Student: The target is the sulphur oxidation protein SoxZ domain-containing protein from Burkholderiales bacterium RIFCSPHIGHO2_12_FULL_69_20, possibly just one domain of it. The binder is a minibinder of 74 residues.
Target sequence: MRTLIHGTDTLKRGVPGELRITLGHPMENGMRHDGYGNVVPRSIATRFECKLDGVLVLAADLYPAVAANPYIALWVRADGPGTLSFEWWGDWGFHHRETRAIQPT
Starting binder sequence: GNKPLEPLLKVTGPGKDGVRRTISAHRMEDNSVRAEVNGKAFPVDPAKFYDIAENDSLSDLYEFIVARLEELEQ

Predicted complex (target, then binder):
Amino acid sequence: MRTLIHGTDTLKRGVPGELRITLGHPMENGMRHDGYGNVVPRSIATRFECKLDGVLVLAADLYPAVAANPYIALWVRADGPGTLSFEWWGDWGFHHRETRAIQPT
Amino acid sequence: GNKPLEPLLKVTGPGKDGVRRTISAHRMEDNSVRAEVNGKAFPVDPAKFYDIAENDSLSDLYEFIVARLEELEQ
Repeated sequence: MRTLIHGTDTLKRGVPGELRITLGHPMENGMRHDGYGNVVPRSIATRFECKLDGVLVLAADLYPAVAANPYIALWVRADGPGTLSFEWWGDWGFHHRETRAIQPT
Repeated sequence: GNKPLEPLLKVTGPGKDGVRRTISAHRMEDNSVRAEVNGKAFPVDPAKFYDIAENDSLSDLYEFIVARLEELEQ
């Protein structure tokens, strides 16, 4: 399972920059049946947070309607060096965290 | 009356225009979809909502909801 994060290396000081984040996650909604007719149990990502130096930029609560590999575009303004964090939670104790140092120019 | 049965989405953060909002959507007892933007509730087309949810991004859902509110406020 992979997280793809684009845009952190092109930020400009004081200018909102777009970040594009994809979580590689199947987002199993609990409605699918396998080849034997059994319901495949629900397993989804349920929450995402992006913070800059610990300050919340964007939060999302996700529900079964969301397709596989959730994709989020968000905008961040940074006035100097800092650390972005990207954090996901989900069913069955799923938890994933990424950080990126940023050096806006 | 018509009560929310199932949450579908909640996002707190900036849209494409840089404006921060809290948005959410619920499936209602009558199977309509009720969206909210900063506490203001309004209906959205369920077929369009679910199509975007299944085929596009969370950001597209966010912008779809915001665009509908802007249409209603014209």
How does the starting design sit on the target?

Tutor: Two parts of it do most of the work. The binder's first strand lies along the target's Ala59–Asp61 stretch: Lys10 and Thr12 make backbone hydrogen bonds to Asp61 and Ala59, Val11 sits against Leu58 and Ala60, and Pro7 covers Tyr63. The start of the binder's second helix covers another patch, where Leu58 nestles among the target's Leu62, Val66 and Ile72, and Ser59 reaches Ala73. Lys16 lies against Trp75, and Arg20 hydrogen-bonds to the backbone of Val57. All of this, contacts and rankings alike, comes from predicted structures scored at the interface, not from measurements. Each variant is compared with the running best and replaces it only if it ranks better.

Student: Start with Val11Ala, in the first strand. The valine rests on the target's Leu58 and Ala60. Is this variant better described as a stronger binder than the running best, or a weaker one?

Tutor: A weaker one, by prediction, so valine stays. The model no longer settles on a trustworthy placement for the binder, so there are no new contacts to read. Alanine is smaller, and probably offers too little greasy surface to Leu58 and Ala60.

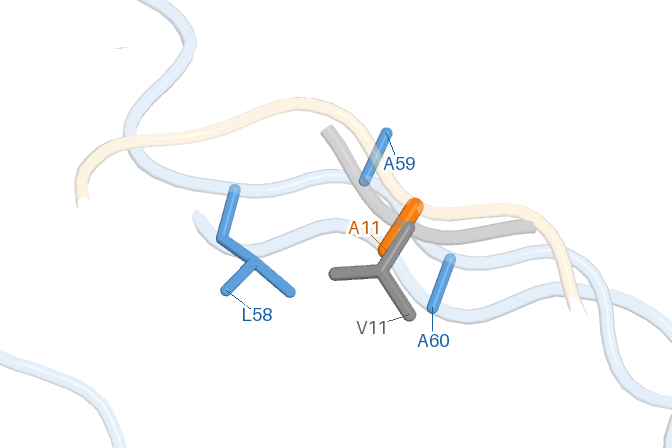
Close-up of Val11Ala, with the old side chain gray, the new one orange and the target's Leu58, Ala59 and Ala60 blue. Here and below, any dashes link polar atoms that lie close in one sampled model; the text follows the consensus of the predictions, so the two can differ.

Student: Next is Lys16Leu, in a loop, where the lysine lies against the target's Trp75. What does the mutation do to the interaction?

Tutor: It is predicted to loosen it, and lysine stays. Yet Leu16 still lies against Trp75, and its backbone even gains a hydrogen bond there. Since the packing survives, the likelier loss is lysine's positive charge.

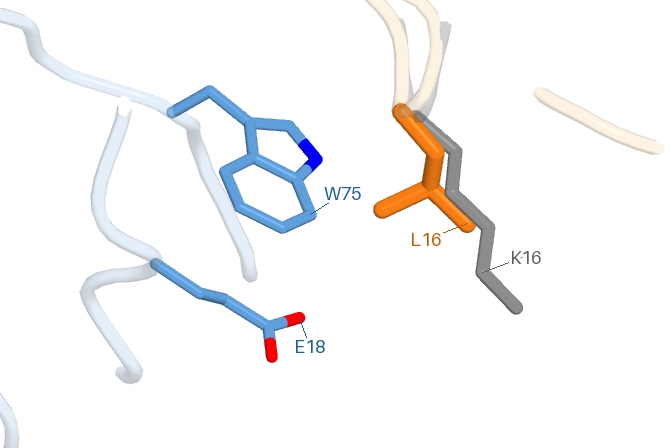
Close-up of Lys16Leu, with the target's Glu18 and Trp75.

Student: Now two mutations together, Lys10Arg and Pro46Ala. Lys10, in the first strand, pairs with Asp61 through its backbone and also lies against it. Pro46, in the first helix, has no steady target contact. Upgrade or downgrade?

Tutor: Neither; the predictions make it a sideways move, and the running best is unchanged. Arg10 keeps both contacts with Asp61, and Ala46 still touches nothing. Ser59 loses its hydrogen bond to the backbone of Ala73. Arginine and lysine are both positively charged, which probably explains why so little changes at position 10.

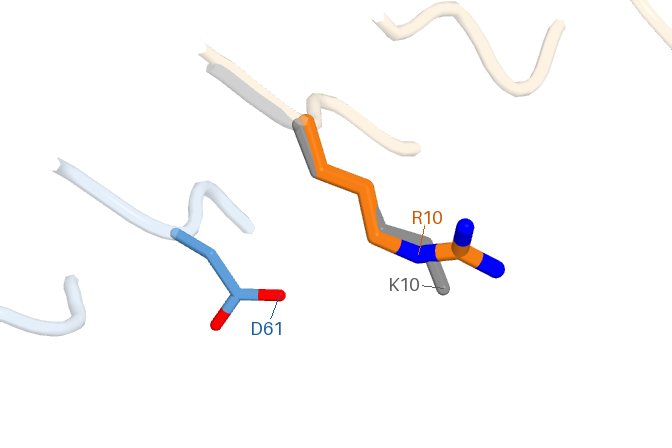
Close-up of Lys10Arg, with the target's Asp61.

Student: Asp56Pro sits in the loop just before the second helix, and the aspartate has no steady contact with the target. Would this variant outcompete the running best?

Tutor: Plausibly yes: it is predicted to be better, and it becomes the running best. The contacts don't explain why. Pro56 makes no steady contact either, and Lys10 stops lying against Asp61, though its backbone hydrogen bond remains.

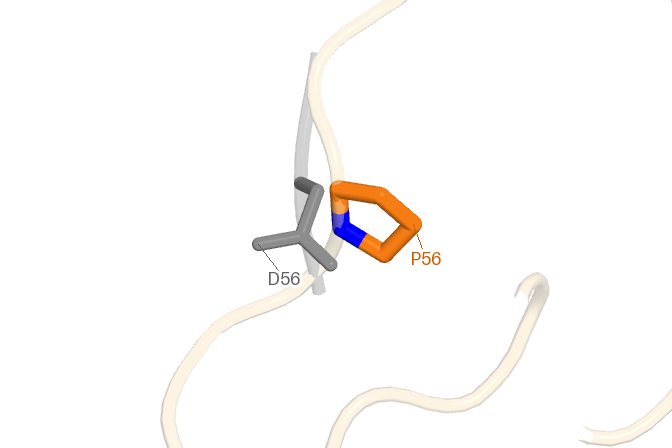
Close-up of Asp56Pro, with no target residue near enough to be drawn.

Student: With Pro56 in place, take Arg34Gln. Arg34 is in the third strand, with no steady target contact. In which direction does the mutation push binding?

Tutor: Downward, according to the predictions, so arginine stays. Gln34 has no steady target contact either, so the interface offers no explanation. The mutation does remove a positive charge, but whether that matters here is open.

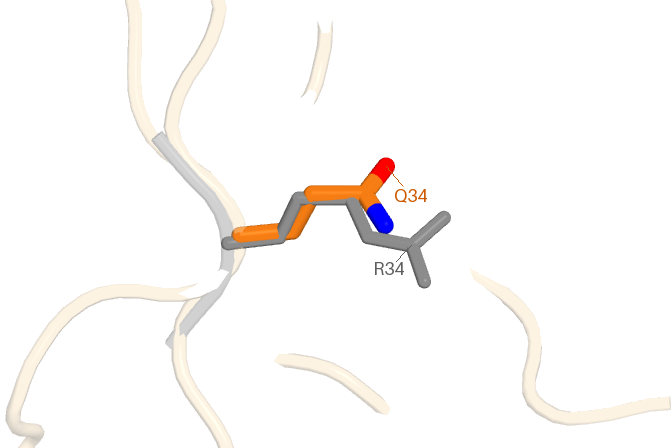
Close-up of Arg34Gln, with no target residue near enough to be drawn.

Student: Ser59Ala is in the second helix. The serine's side chain hydrogen-bonds to the backbone of the target's Ala73, and the residue also rests on Ala73. Does this make a stronger binder than the running best, or a weaker one?

Tutor: A weaker one, as modelled, and serine is kept. Ala59 still rests on Ala73 and now bonds to it backbone to backbone. What alanine cannot supply is the side-chain hydrogen bond, having no polar group, and that is the probable cost.

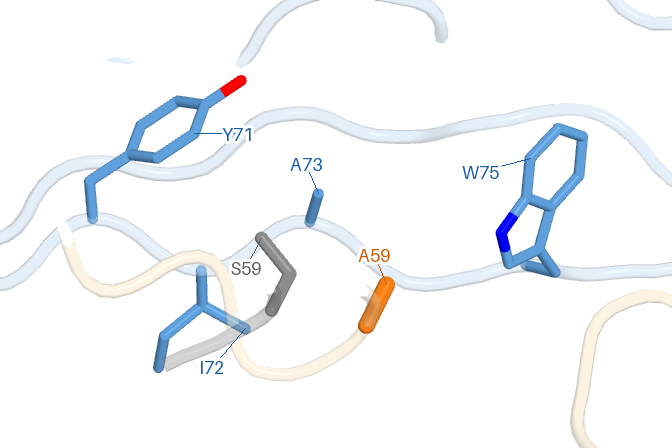
Close-up of Ser59Ala, with the target's Tyr71, Ile72, Ala73 and Trp75.

Student: Lys10Arg returns, now alongside Ser57Ile. Lys10 has its backbone hydrogen bond with Asp61, and Ser57, in the loop before the second helix, sits against Tyr71. What does the pair do to the interaction?

Tutor: It tightens it by a large predicted margin, and both mutations carry forward. Arg10 keeps the backbone bond and lies against Asp61 again, while Ile57 stays on Tyr71. Nearby, Pro56 now rests on Val66 and Ala67, and Ala53 gains a backbone hydrogen bond with Ala67. Isoleucine probably suits the tyrosine's ring better, being larger and greasier than serine, but the two mutations aren't separated here.

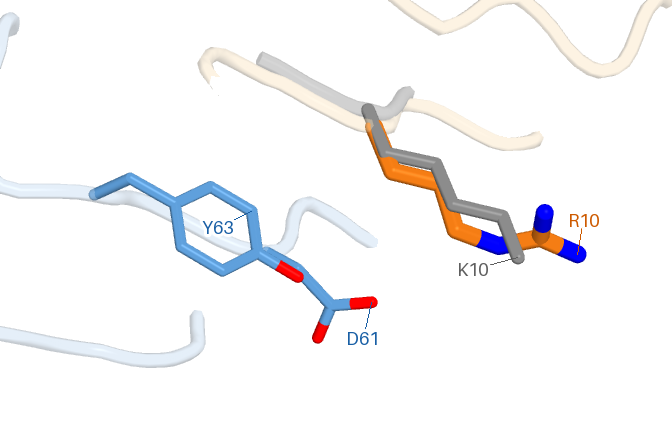
Close-up of Lys10Arg, with the target's Asp61 and Tyr63.

Student: Three at once: Lys3Glu, Ala25Val and Tyr50Phe. Lys3 and Ala25 have no steady target contact, and Tyr50, in the first helix, only grazes Ala65. Is the variant an upgrade or a downgrade?

Tutor: A downgrade, and a large one in the predictions; none of the three is kept. Phe50 loses even the light touch on Ala65, and Pro56 comes away from Ala67, Ala68 and Asn69. Arg10 does gain a hydrogen bond to Tyr63. Phenylalanine lacks tyrosine's polar group, which may matter, but any of the three could be to blame.

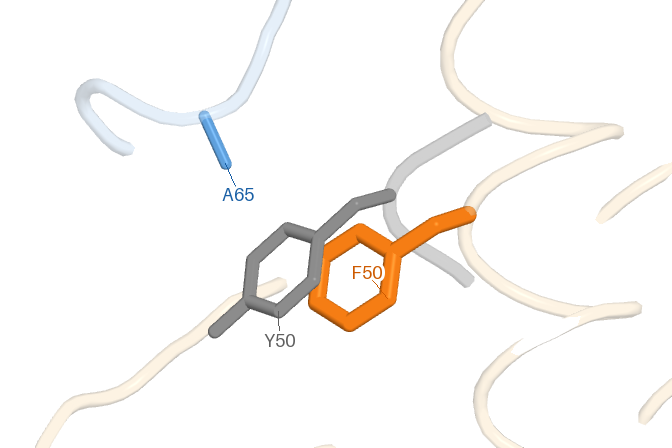
Close-up of Tyr50Phe, with the target's Ala65.

Student: Another trio: Val11Phe, Glu54Leu and Glu70Arg. Val11 sits against the target's Leu58, Glu54 in the first helix brushes Ala67, and Glu70 in the second helix has no steady contact. Would it outcompete the running best?

Tutor: Plausibly it would; it is predicted to be better, and all three mutations join the running best. Phe11 rests on Ala60 instead of the target's Leu58, Leu54 brushes Ala65 as well as Ala67, and Arg70 still touches nothing. The binder's Leu58 also reaches Pro70. Two of the changes put greasier side chains by nonpolar target residues, a likely help, though no single one can be credited.

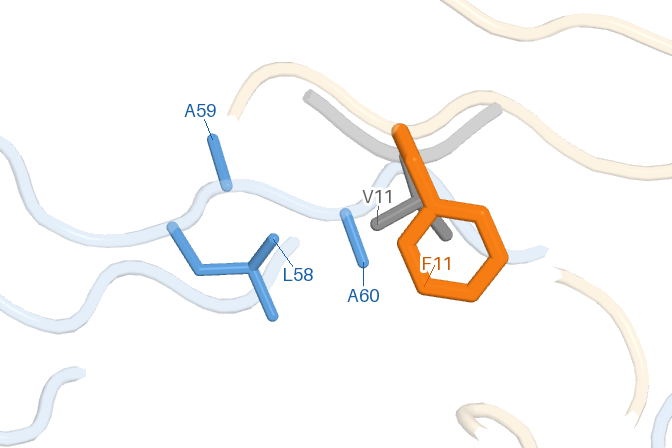
Close-up of Val11Phe, with the target's Leu58, Ala59 and Ala60.

Student: From there, Arg10Tyr with Arg20Met. Arg10 pairs with Asp61 and lies against it, and Arg20's side chain hydrogen-bonds to the backbone of Val57. Which way is binding pushed?

Tutor: Sharply downward, by prediction, so both arginines stay. The model finds no placement it can trust, leaving no contacts to compare. Both mutations remove a positive charge, one of them beside the negative Asp61, which probably hurts; their shares can't be told apart.

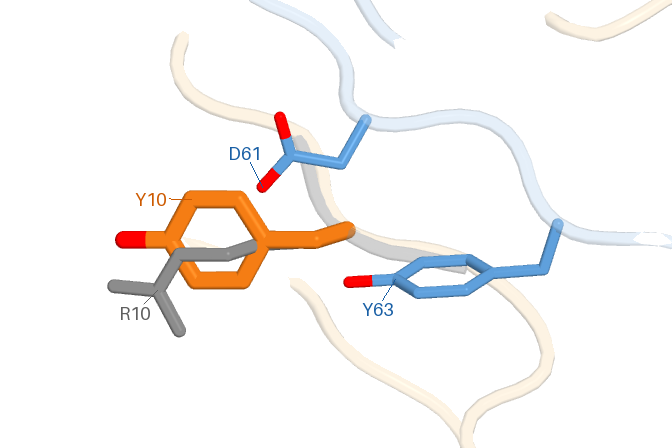
Close-up of Arg10Tyr, with the target's Asp61 and Tyr63.

Student: Now Ile57Tyr, Leu58Tyr and Ser59Val, three neighbors. Ile57 covers Tyr71. Leu58 fills in among Leu62, Val66, Pro70 and Ile72, with a backbone bond to Tyr71. Ser59 holds Ala73 by contact and hydrogen bond. Stronger or weaker than the running best?

Tutor: Far weaker, as computed, and all three are dropped. Tyr57 still covers Tyr71, but Tyr58 keeps only Val66, and Val59 touches Ala73 without the hydrogen bond. Ala53 and Pro56 lose contacts as well. Tyrosine is probably too bulky for leucine's place, though the three changes came together.

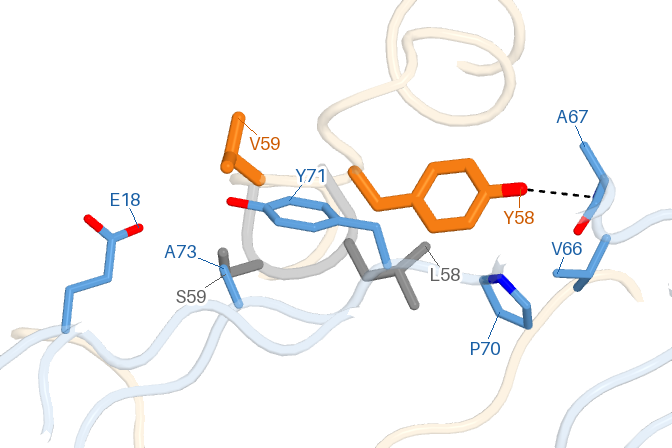
Close-up of Leu58Tyr and Ser59Val, the old binder laid onto the new pose, with the target's Glu18, Val66, Ala67, Pro70, Tyr71 and Ala73.

Student: Thr12Arg comes with Ser59Val. Thr12 makes a backbone hydrogen bond with Ala59, and Ser59 has the same hold on Ala73 as before. What happens to the interaction?

Tutor: It loosens greatly in the predictions, and the running best stands. Arg12 keeps its backbone bond. Val59 keeps touching Ala73 but has no polar group for the hydrogen bond, a plausible part of the loss. Pro56 also comes away from Val66, Ala68 and Asn69. Arg12's share is unknown.

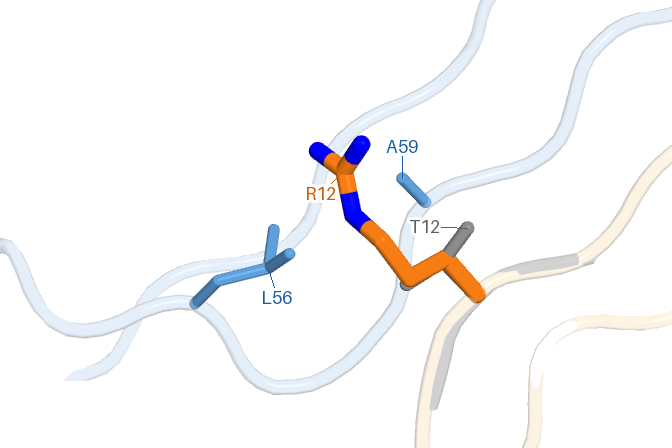
Close-up of Thr12Arg, with the target's Leu56 and Ala59.

Student: Leu9Glu, Tyr50Met and Leu54Arg come together. Leu9 brushes Asp61 and Tyr63, Tyr50 rests on Ala65, and Leu54 grazes Ala65 and Ala67. Upgrade or downgrade?

Tutor: A steep downgrade, on the predictions, and none is kept. The binder has no reliable modelled position, so its contacts can't be read. Glu9 would bring a negative charge near the negative Asp61, a likely problem, but the variant doesn't isolate it.

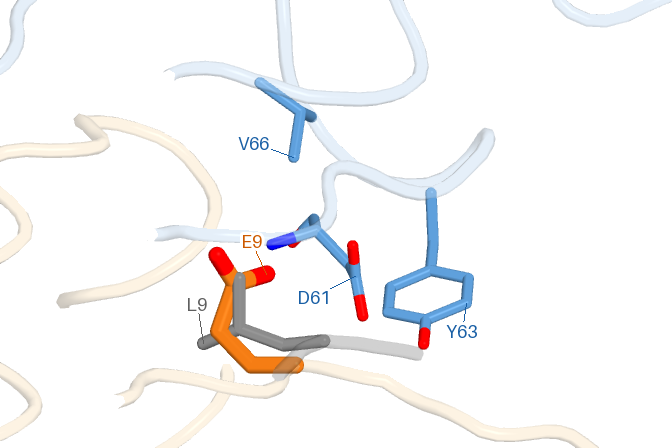
Close-up of Leu9Glu, with the target's Asp61, Tyr63 and Val66.

Student: Lys16Leu again, this time alone on the improved design, with Lys16 still against Trp75. Would it outcompete the running best now?

Tutor: Plausibly it would lose, and by a wide predicted margin, so lysine stays. Leu16 still covers Trp75, and Arg10 even gains a salt bridge with Asp61. As before, packing is preserved while a positive charge disappears, so the charge is again the likelier loss.

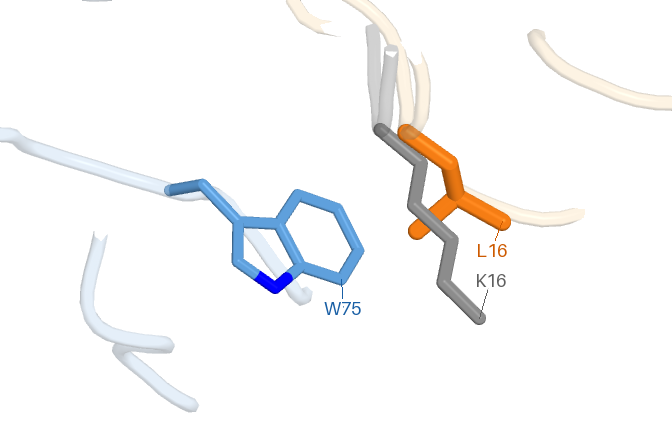
Close-up of Lys16Leu on the improved design, with the target's Trp75.

Student: Ala53Ser is a small change in the first helix, where Ala53 has a backbone hydrogen bond with Ala67. In which direction does it push binding?

Tutor: Strongly downward, in the model, and alanine is kept. Ser53 merely skims Ala65, Val66 and Ala67, and the backbone bond is gone, although Arg10 gains a salt bridge with Asp61. Serine is more polar, probably a poorer match for these nonpolar neighbors.

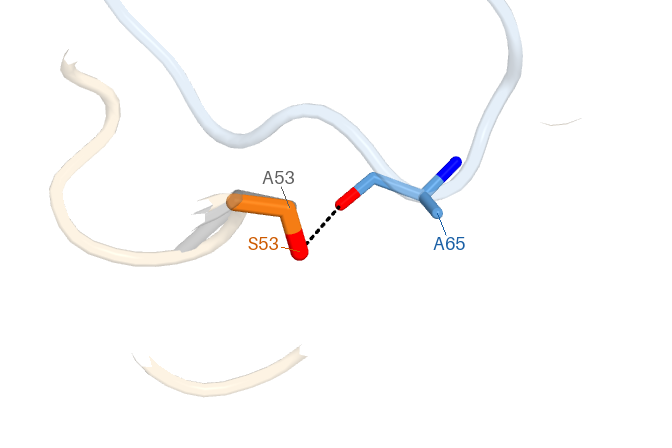
Close-up of Ala53Ser, with the target's Ala65.

Student: Next, Phe11Tyr with Leu58Ile. Phe11 rests on Ala60, and the binder's Leu58 touches Leu62, Val66, Pro70 and Ile72, with its backbone bond to Tyr71. Stronger than the running best, or weaker?

Tutor: Weaker, by prediction, so neither is adopted. Tyr11 touches both Leu58 and Ala60 of the target. Ile58 keeps the backbone bond and most of its neighbors but loses Pro70. That lost contact may contribute, though the pair leaves the cause unresolved.

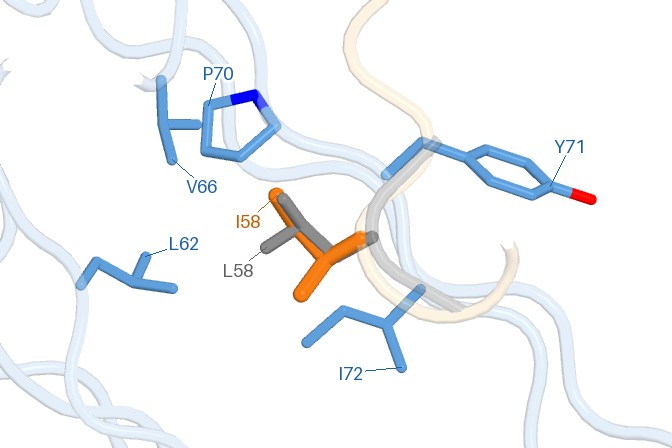
Close-up of Leu58Ile, with the target's Leu62, Val66, Pro70, Tyr71 and Ile72.

Student: Then Leu8Tyr, Leu9Tyr and Glu63Lys. Leu8 brushes Tyr63, Ala65 and Val66, Leu9 brushes Asp61 and Tyr63, and Glu63 in the second helix grazes Trp75. What does this do to the interaction?

Tutor: It is predicted to loosen it severely, and the running best is unchanged. Tyr8 settles on Ala65, Tyr9 touches what Leu9 did, and Lys63 loses Trp75. Arg10 gains a salt bridge with Asp61 and a hydrogen bond to Tyr63, but Ala53 loses its bond to Ala67 and Pro56 leaves Val66 and Ala67. The larger tyrosines may crowd the strand, but that is only a guess with three changes at once.

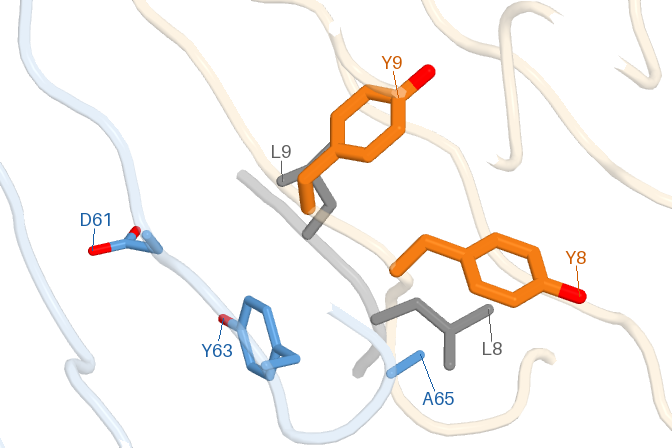
Close-up of Leu8Tyr and Leu9Tyr, with the target's Asp61, Tyr63 and Ala65.

Student: Which design is the overall best, then?

Tutor: The one carrying Lys10Arg, Val11Phe, Glu54Leu, Asp56Pro, Ser57Ile and Glu70Arg, which is predicted to be far better than the start.
Final binder sequence: GNKPLEPLLRFTGPGKDGVRRTISAHRMEDNSVRAEVNGKAFPVDPAKFYDIALNPILSDLYEFIVARLRELEQ

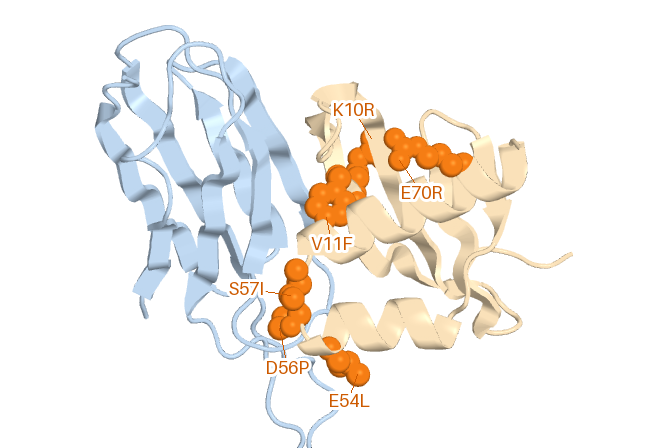
The whole final complex, target pale blue and binder pale orange, with side chains that differ from the start as orange spheres.

Student: What does this target want from a binder?

Tutor: The predictions favor a first strand that pairs with Ala59 and Asp61 through its backbone. Position 10 suits a positive side chain beside Asp61. Position 11 wants greasy bulk: alanine alone loses, while phenylalanine arrives in a winning trio. Position 16 wants lysine against Trp75, since leucine alone loses on two backgrounds.

Around the second helix, proline at 56 helps on its own, and isoleucine at 57 covers Tyr71 in a winning pair. Leucine at 58 fits the greasy patch, and serine at 59 serves Ala73; alanine there loses alone, valine only in company. In the first helix, a small, nonpolar alanine at 53 is favored by a direct test.

Less certain, because the evidence comes from combined changes, are keeping Leu8, Leu9, Arg20 and Tyr50. Arg34 matters in the predictions without a visible contact. Avoid trimming greasy bulk at 11, stripping the charge at 16 or adding polarity at 53, and be wary of a negative charge near Asp61 or a bulky ring at 58.